# Reading a nanobody interface on a GrpB family protein

The target is a bacterial GrpB family protein, or possibly one domain of it: MAELFHLRDVPRAQLDAERDRVLARLRSALPPAADAREVGSTAIPTLPGKGDLDLLVRAPAPAFDATRAALDALFPRDPQQLSCADYQGYRVPSPLGLDIAIQLTVLDGRWDDFLPFLDALRTDPDLLARYAALKRAWDGRPMDAYREAKAAFIRAALAAQRARRSADQRPSRSRRSPQTGPSSAAST

The starting binder is a nanobody of 122 residues: QVQLVESGGGSVQAGGSLRLSCAASGSTFGLPLMGWYRQAPGKQRELVAAIMTDGETNYADFVKGRFTISRDNAKNTVYLQMNSLKPEDTAVYYCKAIRTRDYSILAGVHYWGQGTQVTVSS

Predicted structure:
Amino acid sequence: MAELFHLRDVPRAQLDAERDRVLARLRSALPPAADAREVGSTAIPTLPGKGDLDLLVRAPAPAFDATRAALDALFPRDPQQLSCADYQGYRVPSPLGLDIAIQLTVLDGRWDDFLPFLDALRTDPDLLARYAALKRAWDGRPMDAYREAKAAFIRAALAAQRARRSADQRPSRSRRSPQTGPSSAAST
Amino acid sequence: QVQLVESGGGSVQAGGSLRLSCAASGSTFGLPLMGWYRQAPGKQRELVAAIMTDGETNYADFVKGRFTISRDNAKNTVYLQMNSLKPEDTAVYYCKAIRTRDYSILAGVHYWGQGTQVTVSS
Repeated sequence: MAELFHLRDVPRAQLDAERDRVLARLRSALPPAADAREVGSTAIPTLPGKGDLDLLVRAPAPAFDATRAALDALFPRDPQQLSCADYQGYRVPSPLGLDIAIQLTVLDGRWDDFLPFLDALRTDPDLLARYAALKRAWDGRPMDAYREAKAAFIRAALAAQRARRSADQRPSRSRRSPQTGPSSAAST
Repeated sequence: QVQLVESGGGSVQAGGSLRLSCAASGSTFGLPLMGWYRQAPGKQRELVAAIMTDGETNYADFVKGRFTISRDNAKNTVYLQMNSLKPEDTAVYYCKAIRTRDYSILAGVHYWGQGTQVTVSS
């Protein structure tokens, strides 16, 4: 009935084998302009998670439809994920019984926030520690509530990252908040 | 939290029509996507139609112009007009919404309704 969130330790060798298998298929089938890589918690060795393997495919807008067609020929679409003109989720069968997902998005499109978040985790040890702590605190608790807490965390992290990048590009007198629109007030 | 409540399901003869409605309530700011999915017995849940806040739509190929999705942004309500119904359209139809700001997929939260039964008899 109510799904619970559980942390799982999946052997790195199993994750690597399945990642490499799926990436090899993608490299042979996808248009050259498409980029495919591991994302999610397994992309950071010290980060706990559900043990799901998440792959991201990014395609420039002119290549998106061809990339989606290639993925449609390879894997079933995931009915639980968003499906629209510029995003498609897929489930990948795993002989090892791993949960494997592919997320297809338009490069620099409105849904393209996977790599910015991964970069934030890799470059901010305090953020990574807080994210790991959030996952441990939710272990064994309702999945839907965990997803809400995770969404709030990610939103805050992406907003802070945008504010830091804006301040770095304009390093004049002060930093500003990450709000879009009228003002960017710095905090330090 | 968002609650989705479907209505308008029922039984009809082949060739008939039904209109499904789904009202979203609760924290409904930032619902960029609403839509309909269906699940027949023994099959996986599949997209039927989705509609963005700006009116952009996405239909499954099997719809073939028979269904029309629309939304009333003021009421946070999505509709599915189903015409020329076939027995293979028999399924539980689920409303879906995604709540997010700035179209962030990682920060989006997906909500499902409880589903409404559509039965099309020949």

Numbering runs sequentially along each chain, without an antibody scheme. The target's site includes loop residues P79 to D86, R110 and W111, the strand residue Y87, and helical surfaces from D113 to F117 and E148 to R162. The binder meets it mainly through CDR3.

Every structure and binding change here is a model's prediction, not a measurement. Each candidate is built on the incumbent, the best design so far, and compared with it.

## 1. R101Y

Problem: The binder's R101, in CDR3, lies near another positive charge, the target's R155. Would R101Y disrupt binding?

Solution: No, it enhances predicted binding, and the candidate becomes the incumbent. Y101 packs against R155, and the binder's M52 gains contact with the target's W111. Relief of charge repulsion probably contributes.

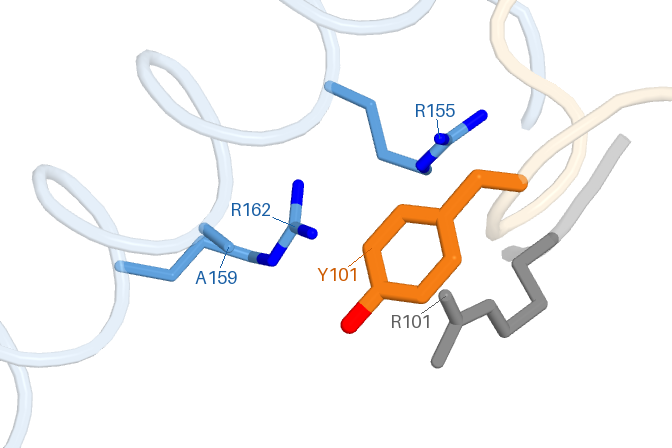
R101Y beside target R155, A159 and R162, with the old side chain gray, the new one orange and target residues blue. Each close-up shows one of several predicted models, with close polar atoms joined by dashes; a bond that most other predictions lack is treated as absent in the text.

## 2. D102M

Problem: Next along CDR3, D102 forms a salt bridge with the target's R162. We need a binder at least as good as the incumbent. Does D102M clear that bar?

Solution: No, it falls far short in the prediction, and the model cannot place it reliably. Uncharged methionine cannot form a salt bridge, which may be part of the trouble.

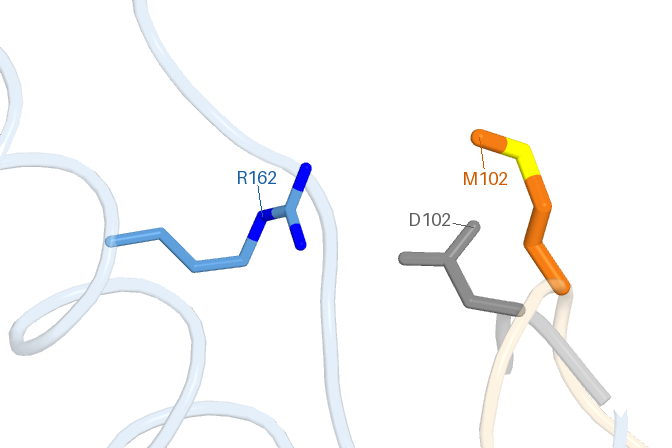
D102M near target R162.

## 3. Y111I

Problem: The binder's Y111, late in CDR3, hydrogen-bonds to the target's E148. How does Y111I alter recognition?

Solution: Predicted recognition worsens sharply, and no trustworthy arrangement of the complex emerges. Isoleucine has neither the reach of tyrosine nor its hydroxyl, so the lost hydrogen bond is a plausible cause.

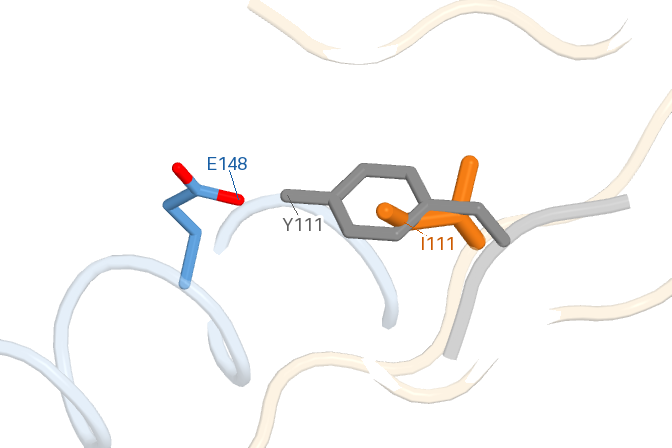
Y111I near target E148.

## 4. I105R

Problem: In the middle of CDR3, I105 rests against the target's L82, Y87, W111 and F114. Hypothetically, would I105R make binding worse or better?

Solution: Much worse, the model predicts, with the binder's position left uncertain. These neighbours form a hydrophobic patch, where a long, charged side chain probably fits badly and is costly to bury.

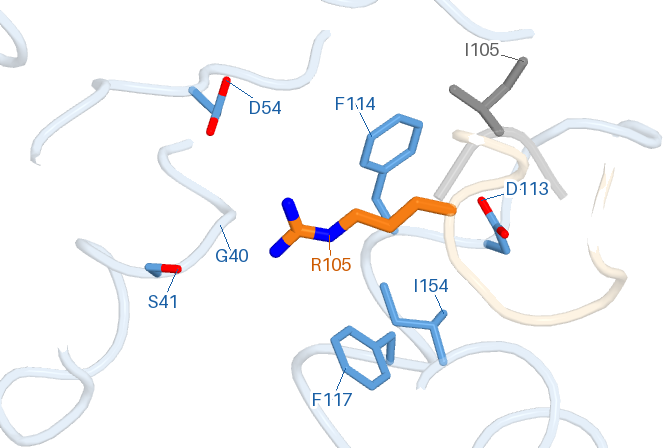
I105R laid onto the earlier design's pose, among target residues including D54, D113, F114 and F117.

## 5. I105P

Problem: The incumbent keeps I105 against the same target patch. Proline is also nonpolar. Would you expect I105P to help the binder engage?

Solution: No, it should greatly hinder engagement, and the prediction settles on no dependable pose. Proline's ring constrains the backbone and replaces its amide hydrogen, so it may distort the loop while covering less of the patch.

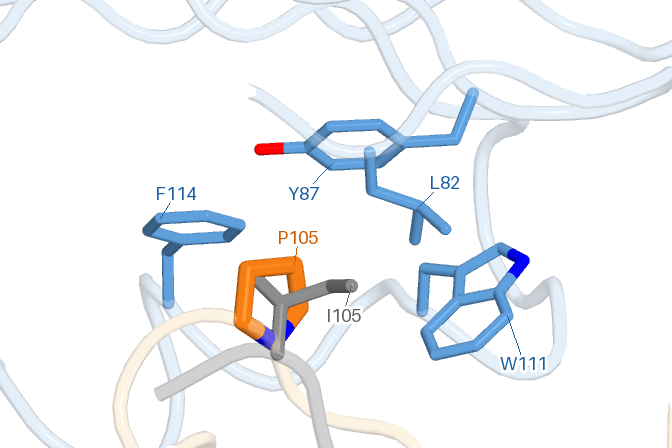
I105P with target L82, Y87, W111 and F114.

## 6. Y103W

Problem: In the incumbent, Y103 of CDR3 lies against the target's W111. What's the verdict on Y103W?

Solution: Strongly unfavourable for predicted binding, with no reliable placement. Tryptophan is still aromatic, but its larger ring system may not fit, or the tyrosine hydroxyl may matter.

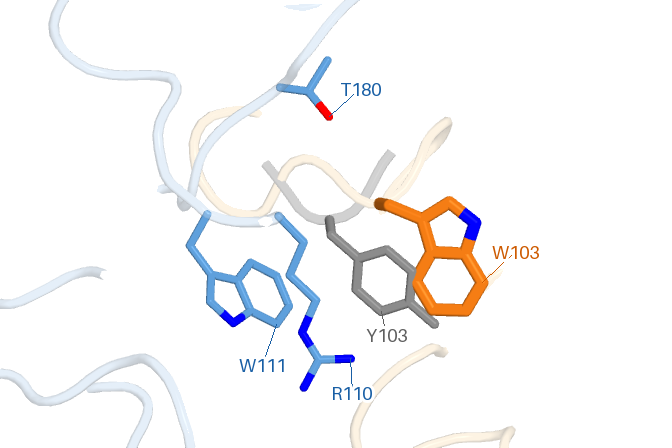
Y103W beside target R110 and W111.

## 7. D102E

Problem: The binder's D102 pairs with the target's R162, and glutamate is one methylene longer. Would D102E disrupt binding?

Solution: No, predicted binding looks essentially undisturbed, and the incumbent stays. E102 keeps the salt bridge. Set beside methionine, this suggests that charge matters more here than exact length.

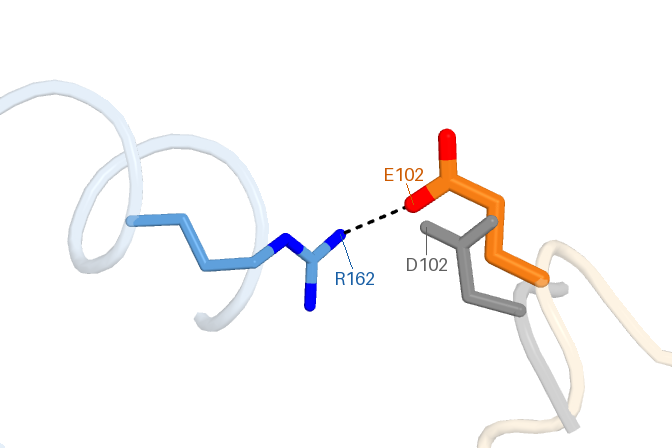
D102E near target R162.

## 8. M52I

Problem: M52, in CDR2, touches the target's W111. Does M52I at least match the incumbent?

Solution: No, its predicted binding falls short. I52 loses W111 and only grazes the target's R110, although the binder's A107 gains contact with the target's I154. The shorter, branched side chain probably lacks methionine's flexible reach.

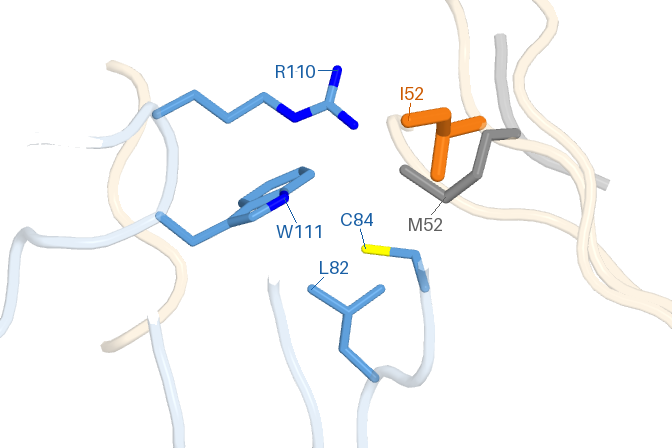
M52I with target L82, C84, R110 and W111.

## 9. P32V

Problem: From CDR1, P32 also packs against the target's W111. How does P32V alter recognition?

Solution: Predicted recognition improves greatly, and this candidate becomes the incumbent. V32 still meets W111, while the binder's E56 moves near the target's similarly charged D86. These contacts do not explain the gain. Perhaps removing proline lets CDR1 settle more comfortably.

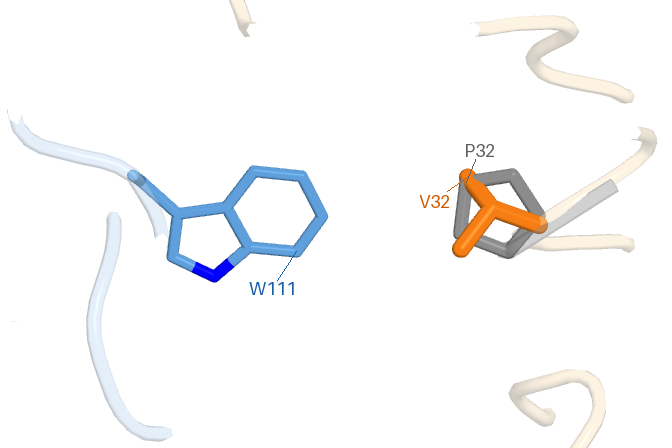
P32V beside target W111.

## 10. Y103R

Problem: The binder's Y103 now contacts both R110 and W111 of the target. Would Y103R make binding worse or better?

Solution: Far worse in the prediction, which offers no convincing pose. Arginine may be repelled by R110. Since neutral tryptophan also fares badly, the position seems to depend on tyrosine's particular shape or chemistry.

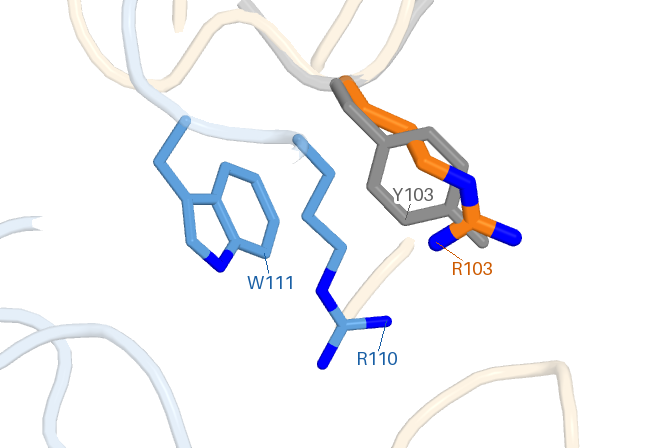
Y103R beside target R110 and W111.

## 11. N58W

Problem: N58, in CDR2, hydrogen-bonds to the backbone of the target's S83. Would you expect N58W to help engagement?

Solution: No, it should hinder engagement severely. W58 lies against the target's C84 and A85, but the hydrogen bond is gone. The binder's V32 also leaves the target's W111, and its E56 moves away from the target's D86. The bulky ring probably displaces this side of the binder.

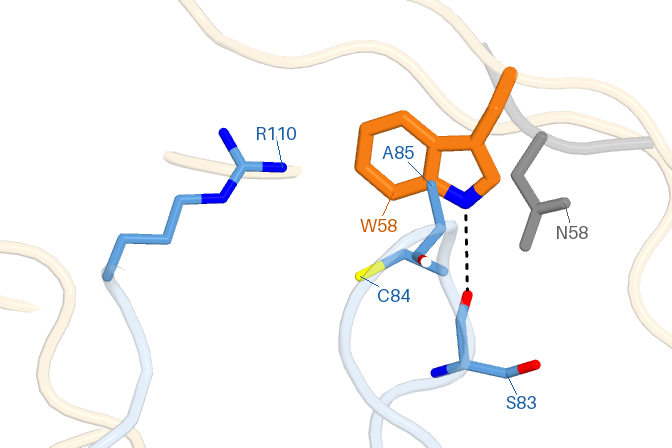
N58W with target S83, C84, A85 and R110.

## 12. Y101V

Problem: The incumbent's Y101 rests on the target's R155. What's the verdict on Y101V?

Solution: Neutral. Predicted binding is about the same, so Y101 stays. V101 also packs against R155, though the pose shifts. An aromatic ring appears unnecessary, which supports the idea that the earlier gain comes from removing a positive charge.

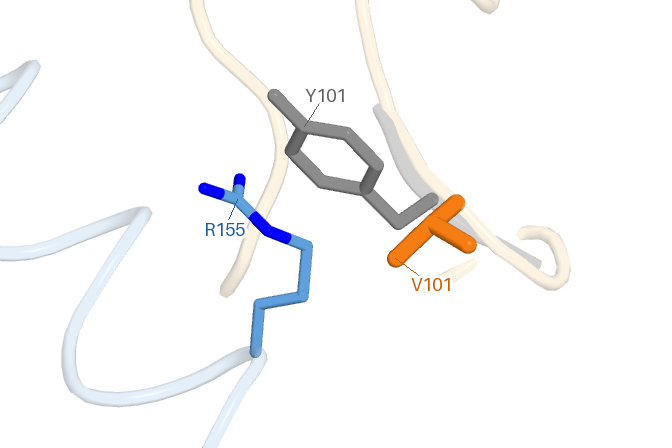
Y101V beside target R155.

## 13. D102S

Problem: The binder's D102 both packs against the target's R162 and forms a salt bridge with it. Would the small, polar substitution D102S disrupt binding?

Solution: Yes, predicted binding weakens. S102 loses R162 and merely brushes the target's R110. The backbone of the binder's I105 loses its hydrogen bond to the target's D113, and binder E56 moves away from target D86. With only aspartate and glutamate holding up, the salt bridge plausibly helps position CDR3.

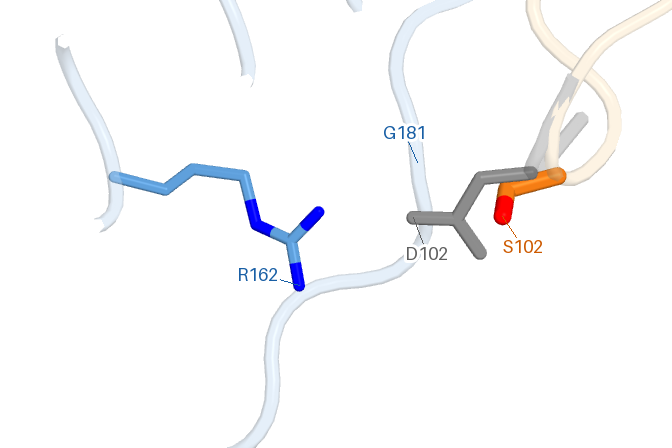
D102S with target R162 and G181.

## 14. A107G

Problem: A107, in CDR3, sets its methyl group against the target's R155. Is A107G at least as good as the incumbent?

Solution: No, it is predicted to bind less well. G107 makes only glancing contact with the target's D113, A151, I154 and R155. Removing the methyl probably leaves a gap and may loosen the loop.

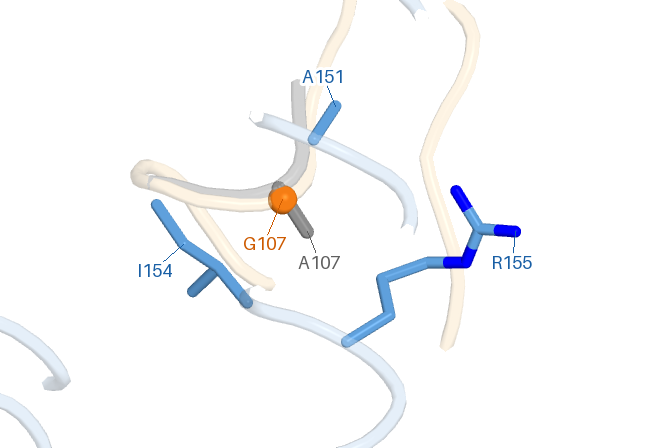
A107G with target A151, I154 and R155.

## 15. A107I

Problem: The binder's A107 still touches the target's R155. How does the larger side chain of A107I alter recognition?

Solution: Predicted recognition worsens greatly. I107 packs against the target's A151, I154 and R155, but the binder's D102 loses its salt bridge to R162 and its L106 no longer packs on D113. The extra bulk probably pushes CDR3 out of place. With glycine also weaker, the space looks alanine-sized.

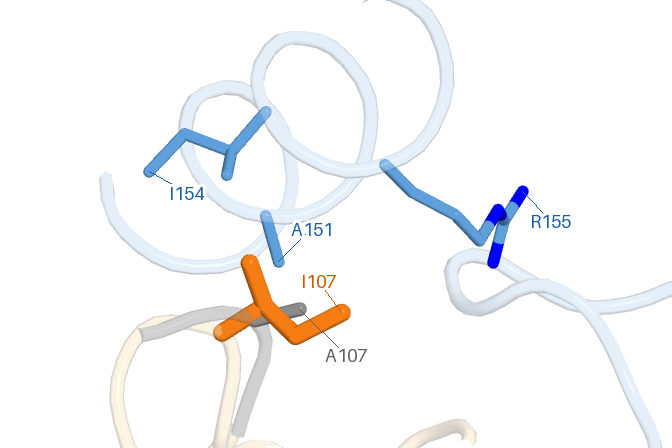
A107I with target A151, I154 and R155.

## 16. I105P

Problem: The incumbent now carries V32. Its I105 contacts the target's L82, Y87, W111 and F114, and hydrogen-bonds through its backbone to D113. In this setting, would I105P make binding worse or better?

Solution: Again predicted to be far worse, with no dependable pose. Proline probably disturbs the backbone geometry and hydrogen bonding at D113, whichever residue occupies position 32.

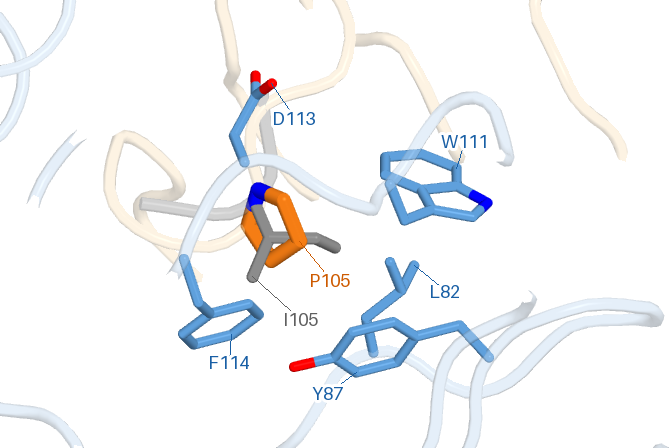
I105P with target L82, Y87, W111, D113 and F114.

## 17. I105V

Problem: The binder's I105 keeps its hydrophobic contacts and its backbone bond to the target's D113. Valine is similarly branched but one carbon smaller. Would you expect I105V to help engagement?

Solution: Yes, it should help, and the candidate becomes the incumbent. The pose shifts, and V105 gives up the target's L82 while keeping Y87, W111, F114 and the bond to D113. Unlike arginine or proline, valine preserves both hydrophobicity and an ordinary backbone. It may let the loop seat better, though the contacts alone do not explain the gain.

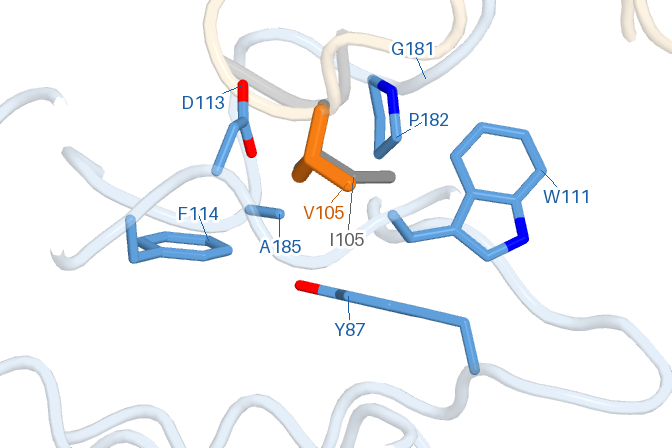
I105V among target residues including Y87, W111, D113 and F114.

## The resulting design

The best design carries P32V, R101Y and I105V. It is predicted to bind far better than the start, and its interface is modelled with confidence.

Its sequence is: QVQLVESGGGSVQAGGSLRLSCAASGSTFGLVLMGWYRQAPGKQRELVAAIMTDGETNYADFVKGRFTISRDNAKNTVYLQMNSLKPEDTAVYYCKAIRTYDYSVLAGVHYWGQGTQVTVSS

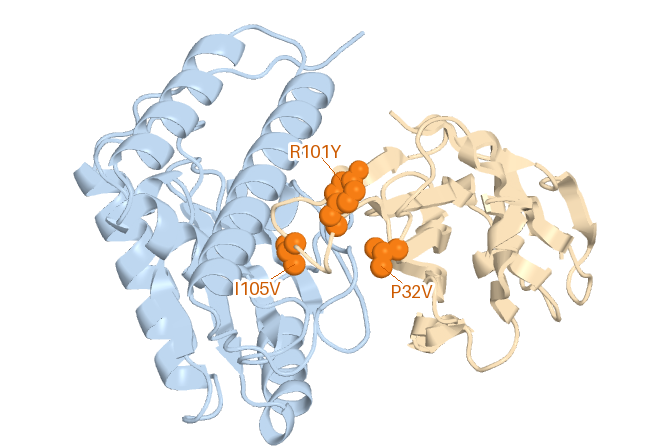
The whole final complex, with the target pale blue, the binder pale orange and side chains that differ from the start as orange spheres.

## What this target wants

The predictions favour a closely fitted CDR3. Binder position 105 suits a compact, branched hydrophobic residue, preferably valine, against the target's Y87, W111 and F114. Beside it, binder S104 and the backbones of V105 and L106 hydrogen-bond to the target's D113, while L106 packs against F114, F117 and I154. Positions 104 and 106 remain untested by substitution.

Along the target's helical surface, the model prefers an acid at binder position 102 for R162, a neutral residue at 101 beside R155, alanine at 107 and tyrosine at 111 for E148. The binder's untested R99 also pairs with E148.

At the target's loops, it favours tyrosine at binder position 103 against R110 and W111, methionine at 52 reaching W111, and asparagine at 58 near S83 and C84. Valine outperforms proline at 32, for reasons that remain unclear.

The predictions argue against positive charge at 101, 103 or 105, proline at 105, loss of the acid at 102, and added bulk at 58, 103 or 107. Shortening the side chain at 52, 107 or 111 is also disfavoured. Here, extra contacts seem worth little if they displace those already in place.